Engineer: The target is small ribosomal subunit protein bS6: MPISPQGGEKMLKYEVMVILDAALEEAQKESTIEAVKGIIAQDGEVSNVDVWGTRKLAYPIQKKREGYYAVIEFTASPELPKELDRRLKISENVMRHMIVKKDEK

The starting binder is a nanobody: ELQLVESGGGLVQAGGSLTVSCAASGFTLSDYFSGWSRQAPGKERELVAAILPGGTTLYADTVKGRFTISRDNAKNTLYLQMNSLKPEDTAMYYCAKYEQDGVLWHPYWGQGTQVTVSG

In silico complex, binder last:
Amino acid sequence: MPISPQGGEKMLKYEVMVILDAALEEAQKESTIEAVKGIIAQDGEVSNVDVWGTRKLAYPIQKKREGYYAVIEFTASPELPKELDRRLKISENVMRHMIVKKDEK
Amino acid sequence: ELQLVESGGGLVQAGGSLTVSCAASGFTLSDYFSGWSRQAPGKERELVAAILPGGTTLYADTVKGRFTISRDNAKNTLYLQMNSLKPEDTAMYYCAKYEQDGVLWHPYWGQGTQVTVSG
């Protein structure tokens, strides 16, 4: 595809799954999810947040056996996922994340 | 050639059970994040169940306790066992393999198998 000027000419659909430390207080879990939404809102729009709650992990992450899962659906410029990934990698409260492109079927 | 072939859909009465299958070929399914999504008429595709990197299983709240995702590595096949089916579970069910390309995970979809719950 040709490279477009930045600034909203093309918006694509994505989702991000985040896994938080289940031992966080509820207020910290809520604020972490709101922070993720805030990052997305800088160059996109959140369309849905689906909190899946605490689940057992098949393997430990950081020696934890449970994680708190949420899936956030959004539209954004093609540049946003790289910035979102960068910010999530340095977030203390996010143990794992996966950004998925949803632009087909 | 990479393929994902869903099967096992059909018409079932509310409260009934159904298992759908996704046969993978051309790659080893256990090497990848995989899952089931569904798309009801007029709605966007939504993730229903997944096996994440590391083997953790996940379920959307709307199906938790009723659906079970599993994988048979010897048959290279992903399954979704659906119990206590409701009319709102009616949808086209797709399996996906997710590949990472840079920071994004990219779904590769099968063709889907229709599940219709009457009553």
């Amino acid at each position: 595809m040709p490279i477009s000027p930045q600034g909203g000419e093309k918006m694509l659909k994505y989702e991000v799954m985040v896994i938080l430390d289940a031992a966080l207080e509820e207020a910290q879990k809520e604020s972490t999810i709101e922070a993720v939404k805030g990052i997305i809102a800088q160059d996109g729009e959140v369309s849905n947040v689906d909190v899946w709650g605490t689940r057992k992990l098949a393997y430990p992450i950081q020696k934890k056996r449970e994680g708190y899962y949420a899936v956030i659906e959004f539209t954004a410029s093609p540049e946003l996922p790289k910035e979102l990934d960068r910010r999530l990698k340095i977030s203390e409260n996010v143990m794992r994340h996966m950004i998925v492109k949803k632009d087909e079927k | 050639e990479l393929q994902l072939v869903e099967s096992g859909g059909g018409l079932v009465q509310a409260g009934g059970s159904l298992t759908v299958s996704c046969a993978a070929s051309g790659f080893t399914l256990s090497d990848y994040f995989s899952g089931w999504s569904r798309q009801a008429p007029g709605k966007e595709r939504e993730l229903v169940a997944a096996i994440l990197p590391g083997g953790t299983t996940l379920y959307a709240d709307t199906v938790k306790g009723r659906f079970t995702i599993s994988r048979d590595n010897a048959k290279n096949t992903l399954y979704l066992q659906m119990n206590s089916l409701k009319p709102e579970d009616t949808a086209m069910y797709y399996c996906a393999k997710y590949e990472q390309d840079g920071v994004l995970w990219h779904p590769y979809w099968g063709q889907g198998t229709q599940v219709t719950v009457s009553g």

With each chain numbered sequentially, how does it sit?

Analyst: The structures, and every verdict on binding, are computed rather than measured. In the binder's CDR3, Trp105 forms backbone hydrogen bonds with target strand residues Ile99 and Lys101, while Val103 meets a target helix. In CDR2, Leu58 rests against target Met17, Trp52 and Tyr69. Framework residues Leu47 and Ala60 also touch target Trp52. This design is our initial reference.

Engineer: Binder Leu104, in CDR3, touches target Tyr14, Pro81, Ile99 and Lys101. Is the effect of glycine in its place positive, negative or null?

Analyst: Negative for predicted affinity, with no reliable pose. Glycine probably gives up hydrophobic packing and loosens the loop.

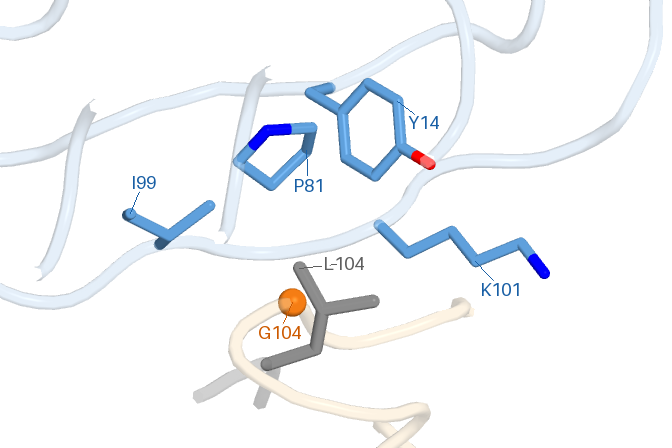
Glycine in place of binder Leu104, with the old side chain gray, the new residue orange, and target Tyr14, Pro81, Ile99 and Lys101 blue. These views use one predicted model apiece and draw its polar contacts as dashes; the text counts only contacts that most of the models share.

Engineer: Binder Val103 meets target Pro81, Lys82 and Asp85. How does histidine in its place compare with the reference?

Analyst: It falls short in predicted binding, and its placement is uncertain. A polar ring may suit this helix surface poorly.

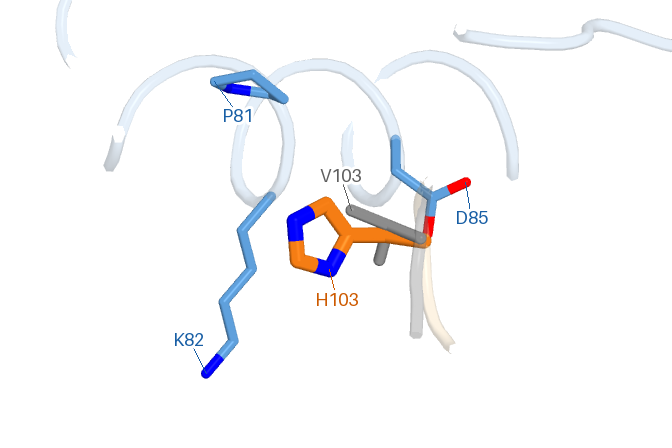
Histidine in place of binder Val103, with target Pro81, Lys82 and Asp85.

Engineer: Binder Gly54, in CDR2, grazes target Ala58 and Tyr59. Would alanine there, with aspartate in place of Val103, be preferred?

Analyst: No, the reference is predicted to bind better. No clear pose emerges. Aspartate might repel target Asp85, but either edit could be responsible.

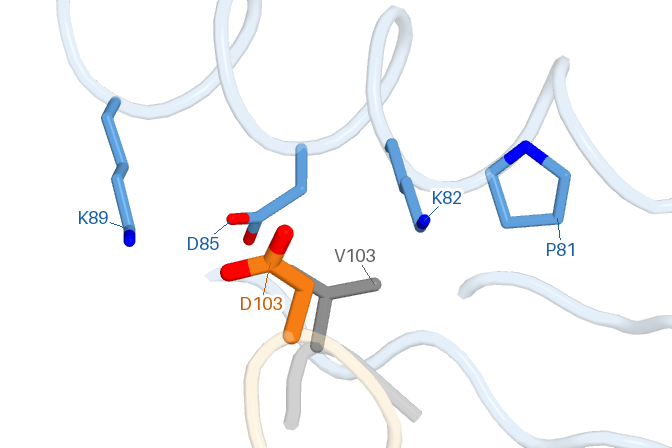
Aspartate in place of binder Val103, with target Pro81, Lys82, Asp85 and Lys89.

Engineer: Would one anticipate weaker binding with phenylalanine in place of binder Val103 and tyrosine in place of CDR3's His106, which touches target Lys101?

Analyst: No, better binding is predicted, and this becomes the reference. Both rings keep their predecessors' partners, though binder Leu104 loses target Pro81. Larger aromatic surfaces may pack more fully, but neither edit can take sole credit.

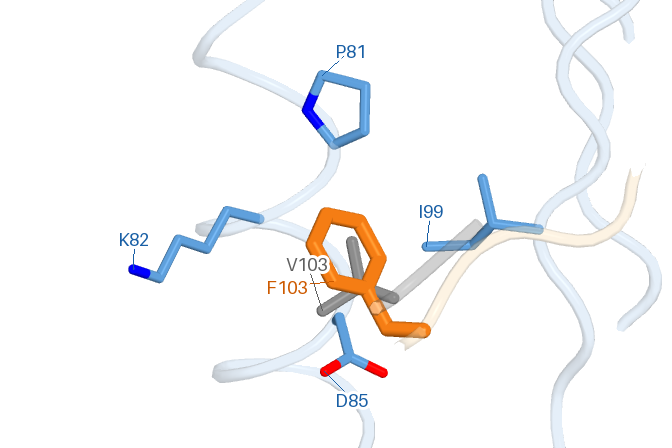
Phenylalanine in place of binder Val103, with target Pro81, Lys82, Asp85 and Ile99.

Engineer: Binder Leu52, in CDR2, lies against target Met17 and Tyr69. What is the effect of glutamate in its place?

Analyst: Strongly positive for predicted affinity, so Glu52 joins the reference. It hydrogen-bonds to target Tyr69 and forms a salt bridge with target Arg96, while binder Tyr98 gains contact with target Met98. The carboxylate likely satisfies polar partners that leucine cannot.

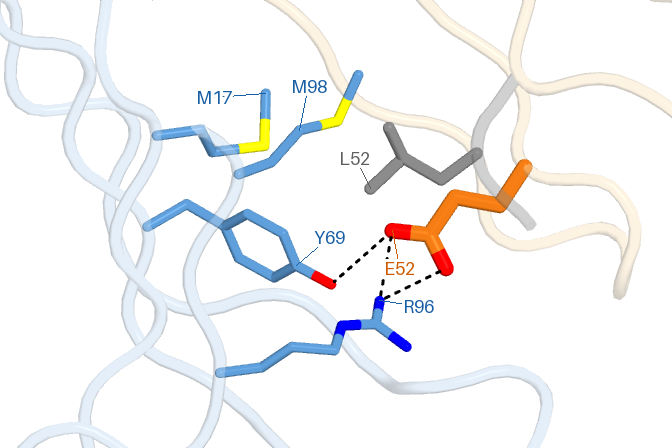
Glutamate in place of binder Leu52, with target Met17, Tyr69, Arg96 and Met98.

Engineer: In CDR2, Tyr59 has a backbone hydrogen bond to target Arg55; in CDR3, Pro107 touches target Val100. How does a variant with isoleucine and tyrosine in their respective places compare?

Analyst: It falls short of the reference in modelled affinity. The backbone bond survives and Tyr107 reaches target Val100 and Lys102, but binder Leu58 loses contact with target Arg55. Either edit might disturb its loop's shape.

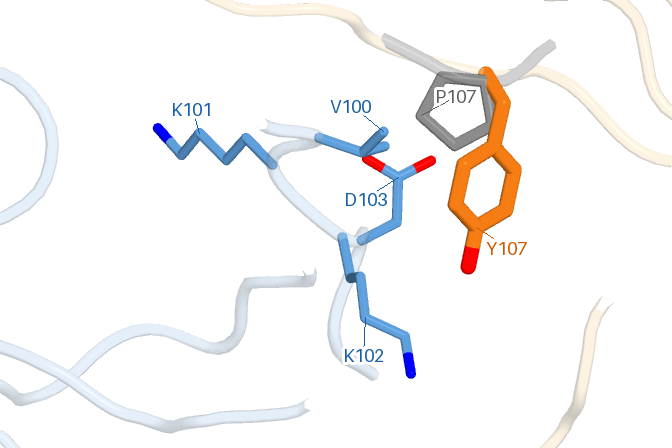
Tyrosine in place of binder Pro107, with target Val100, Lys101 and Lys102.

Engineer: Binder Phe33, in CDR1, touches target Met17 and Met98. Would tryptophan in place of both Phe33 and Glu52, the partner of target Tyr69 and Arg96, be preferred?

Analyst: No, the reference is predicted to bind far better. Binder Trp33 touches target Met98 and Val100, and binder Trp52 touches target Ala58 and Met98. That packing apparently cannot replace the glutamate's lost polar bonds.

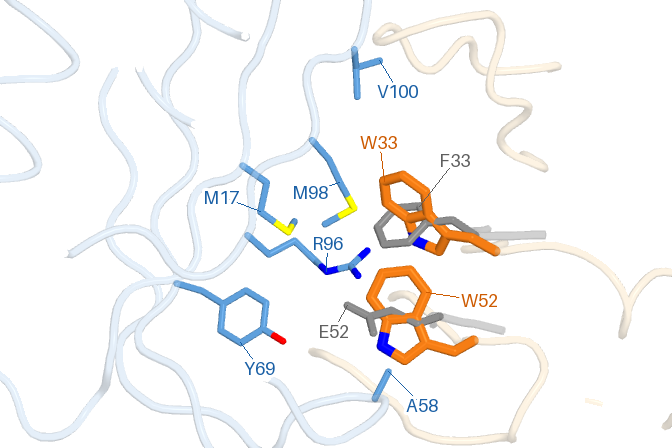
Tryptophans in place of binder Glu52 and Phe33, with target Ala58, Tyr69, Arg96, Met98 and Val100.

Engineer: Binder Trp105 covers target Met98, Ile99 and Val100. Should methionine in its place bind less well?

Analyst: Yes, weaker binding is expected. The backbone bonds remain, but both this residue and binder Tyr98 lose target Met98. The broad ring probably provides coverage that a slender chain cannot.

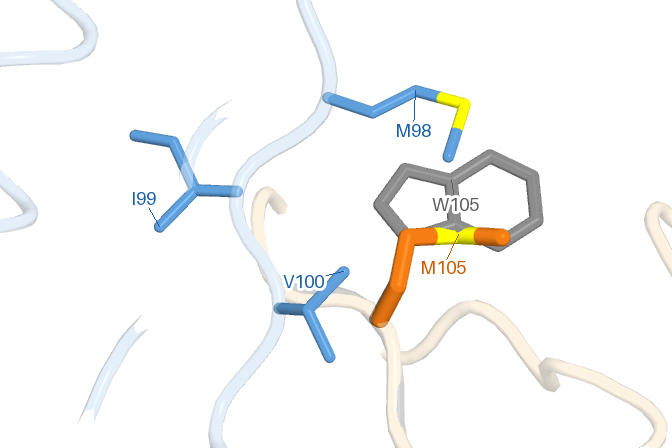
Methionine in place of binder Trp105, with target Met98, Ile99 and Val100.

Engineer: Binder Phe103 lies on target Pro81, Lys82 and Asp85. Is the effect of tyrosine in its place positive, negative or null?

Analyst: About null for predicted affinity, so phenylalanine stays. The same helix contacts persist, suggesting that the hydroxyl adds little.

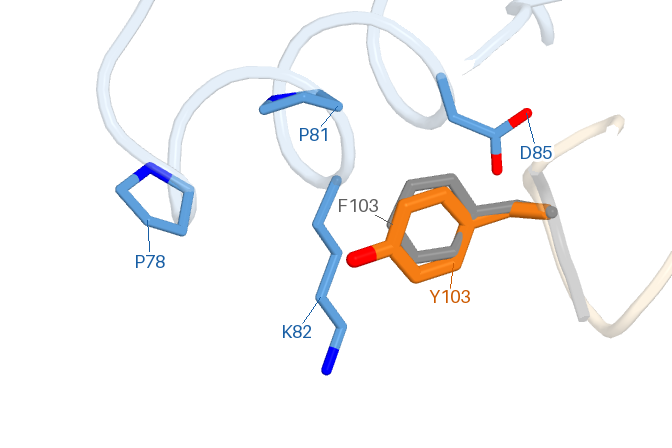
Tyrosine in place of binder Phe103, with target Pro78, Pro81, Lys82 and Asp85.

Engineer: How does arginine in place of binder Glu52, which bonds to target Tyr69 and Arg96, compare?

Analyst: It falls far short in predicted binding, without a dependable pose. The reversed charge probably turns attraction to target Arg96 into repulsion.

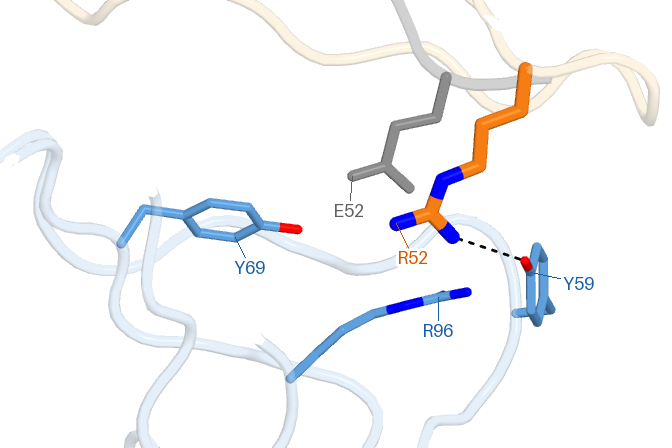
Arginine in place of binder Glu52, with target Tyr59, Tyr69 and Arg96.

Engineer: Take isoleucine in place of binder Phe33, beside target Met17 and Met98, and leucine in place of CDR2's Gly55, which skims target Ala58. Would that be preferred?

Analyst: No, the reference is expected to bind better. Ile33 keeps only target Met98, Leu55 finds no lasting partner, and binder Glu52 loses its bond to target Tyr69. Reduced packing or a stiffer CDR2 could explain it.

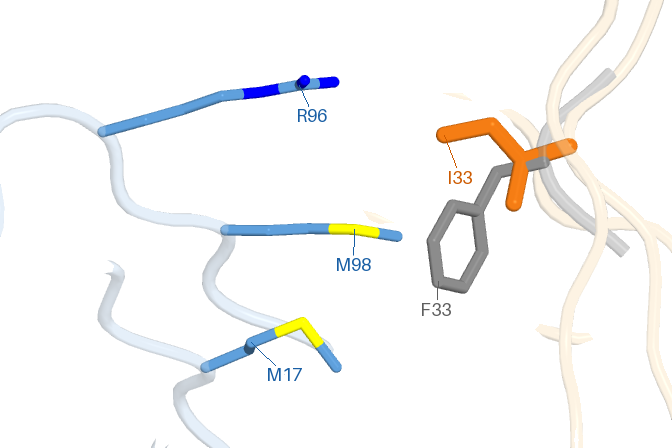
Isoleucine in place of binder Phe33, with target Met17, Arg96 and Met98.

Engineer: Would one anticipate weaker binding with glutamate in place of binder Pro107, which rests on target Val100?

Analyst: No, comparable binding is predicted, and proline stays. Glutamate only brushes target Val100, Lys101 and Lys102. Attraction to those lysines may offset the reduced packing.

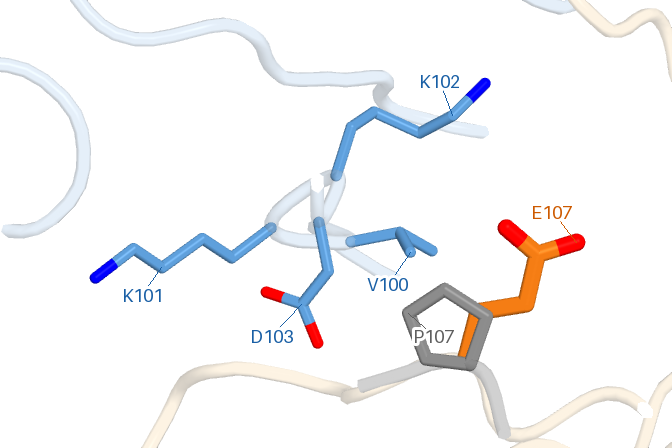
Glutamate in place of binder Pro107, with target Val100, Lys101 and Lys102.

Engineer: What is the effect of tyrosine in place of binder Glu52, paired with target Arg96, plus glutamine in place of binder Tyr106, against target Lys101?

Analyst: Strongly negative for computed affinity, with the pose unresolved. Losing the charge and losing the ring at 106 may both matter.

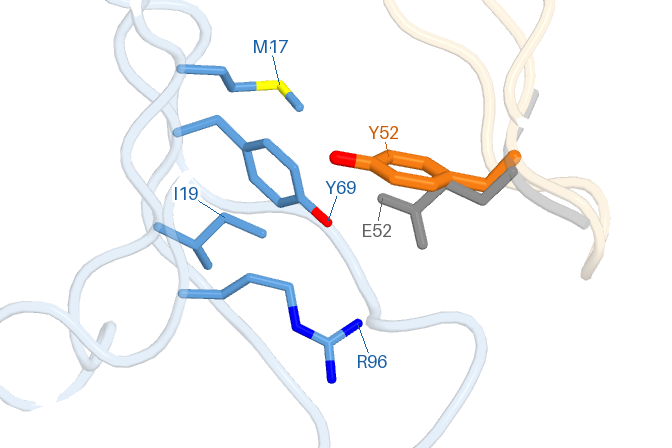
Tyrosine in place of binder Glu52, with target Met17, Ile19, Tyr69 and Arg96.

Engineer: How does a variant compare that has tyrosine in place of binder Phe103, on the target helix, and valine in place of binder Pro107, on target Val100?

Analyst: It falls short in predicted affinity. Both positions keep their partners, but binder Glu52 loses its bond to target Tyr69. Since Tyr103 alone is about neutral, valine or the combination is the likelier cause.

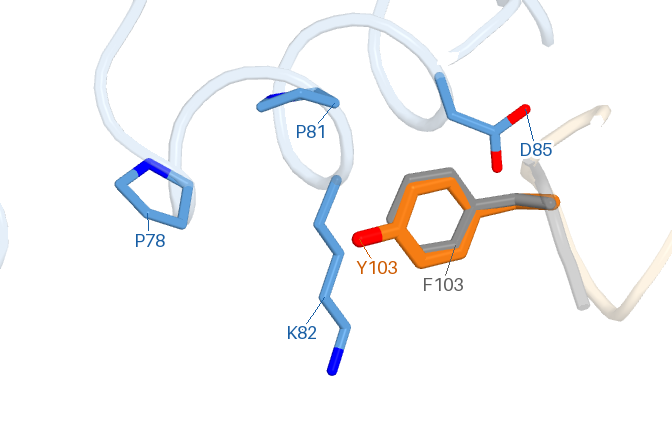
Tyrosine in place of binder Phe103, with target Pro81, Lys82 and Asp85.

Engineer: Would that valine edit be preferred alongside glutamate in place of binder Tyr106, which lies against target Lys101?

Analyst: No, the reference is modelled to bind far better. Val107 keeps target Val100, but Glu106 hardly reaches target Lys101, and binder Glu52 again loses its hydrogen bond. This lysine may favor a ring along its hydrocarbon stem over an opposite charge, though the edits are not separated.

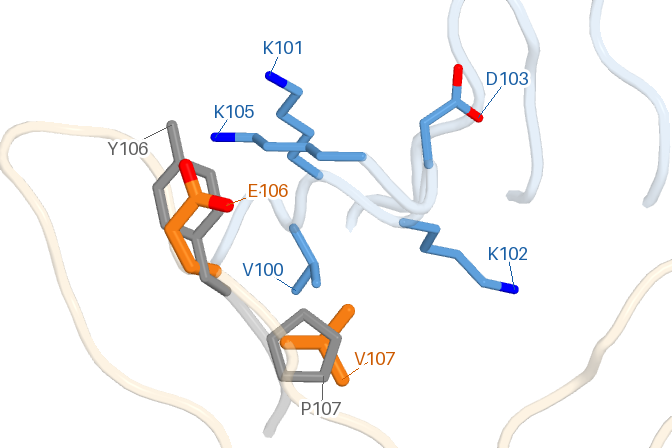
Valine in place of binder Pro107 and glutamate in place of Tyr106, with target Val100, Lys101 and Lys105.

Engineer: Binder Tyr59 bonds through its backbone to target Arg55, as Trp105 does to the target strand. Should leucine and proline in their respective places weaken binding?

Analyst: Yes, much weaker binding is expected, and no trustworthy pose appears. Proline lacks both the aromatic ring and a backbone amide hydrogen, so it probably disrupts the strand pairing. Leucine may contribute too.

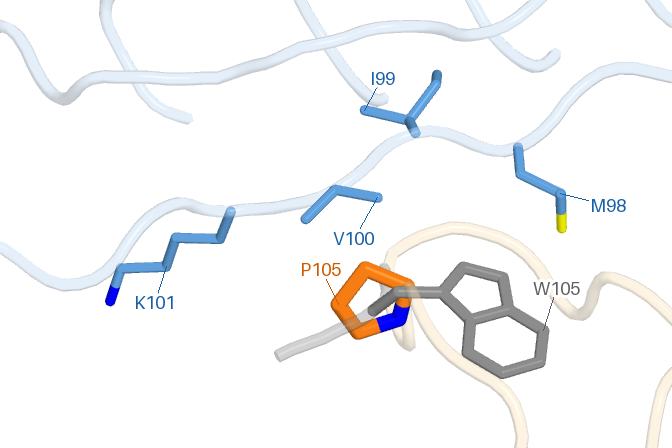
Proline in place of binder Trp105, with target Met98, Ile99, Val100 and Lys101.

Engineer: Is the effect of glutamine in place of binder Tyr59, that backbone partner of target Arg55, positive, negative or null?

Analyst: Positive for predicted affinity, so Gln59 enters the reference. The backbone bond is unchanged, and the contacts do not explain the gain.

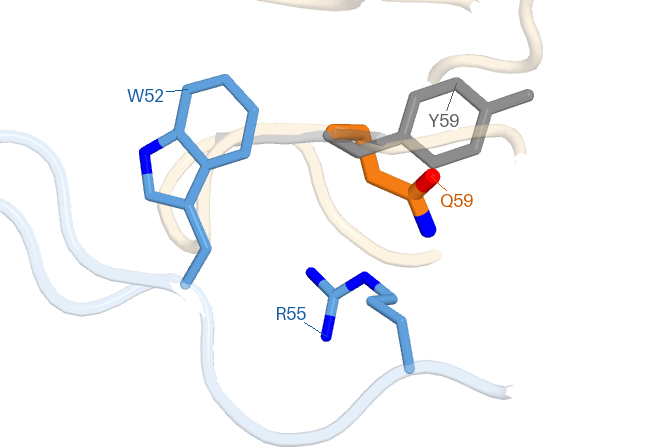
Glutamine in place of binder Tyr59, with target Trp52 and Arg55.

Engineer: Binder Leu58 sits among target Met17, Trp52, Arg55 and Tyr69. How does aspartate there compare, together with alanine in place of binder Gly54, near target Ala58 and Tyr59?

Analyst: It falls far short in predicted binding. Asp58 keeps target Trp52 and forms a salt bridge with target Arg55, but loses Met17 and Tyr69. Ala54 makes no consistent contact, and binder Phe33, Glu52 and Thr56 each lose an interaction. The new charge pairing seems a poor trade for hydrophobic packing, although alanine may share the blame.

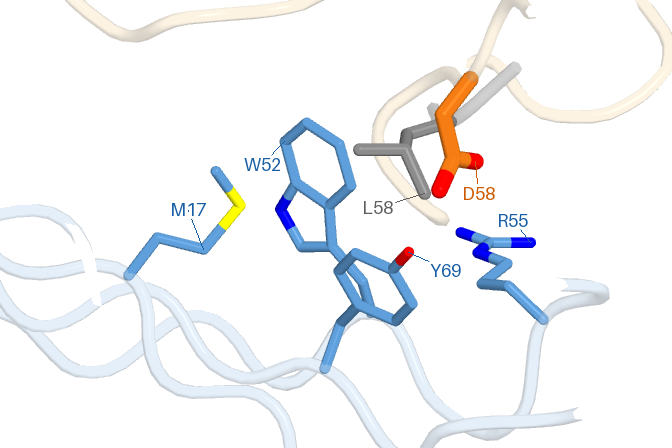
Aspartate in place of binder Leu58, with target Met17, Trp52, Arg55 and Tyr69.

Engineer: Which design is best overall?

Analyst: The one carrying Glu52, Gln59, Phe103 and Tyr106, predicted to bind far better than the start: ELQLVESGGGLVQAGGSLTVSCAASGFTLSDYFSGWSRQAPGKERELVAAIEPGGTTLQADTVKGRFTISRDNAKNTLYLQMNSLKPEDTAMYYCAKYEQDGFLWYPYWGQGTQVTVSG

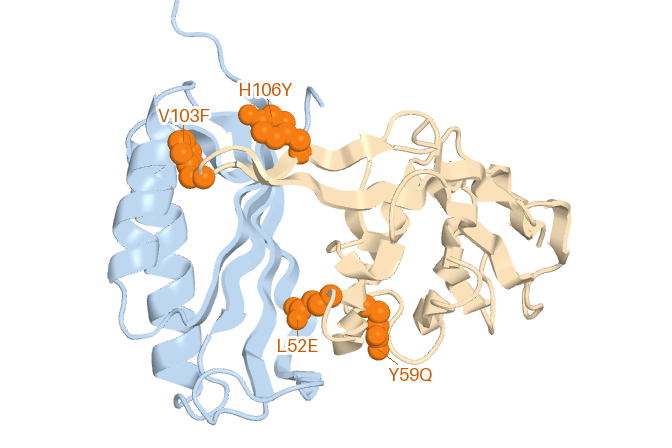
The final complex, with the target pale blue, the binder pale orange and the changed side chains as orange spheres.

Engineer: What does this target want from a binder?

Analyst: In CDR3, the predictions favor Trp105 paired with the target strand and a hydrophobic leucine at 104. They also favor, as a pair, phenylalanine or tyrosine at 103 against the target helix and tyrosine at 106 along target Lys101.

In CDR2, they favor glutamate at 52, facing target Tyr69 and Arg96, although the final model retains only the hydrogen bond to Tyr69. Binder Leu58 and CDR1's Phe33 supply hydrophobic packing around target Met17, and glutamine is preferred at binder position 59. Position 107 accepts proline or glutamate.

They argue against arginine at binder position 52, histidine at 103, glycine at 104 and methionine at 105. With less certainty, because those edits come in pairs, they also disfavor aromatics at 52, acids at 58, 103 or 106, proline at 105, valine or tyrosine at 107, and replacing the glycines at 54 and 55.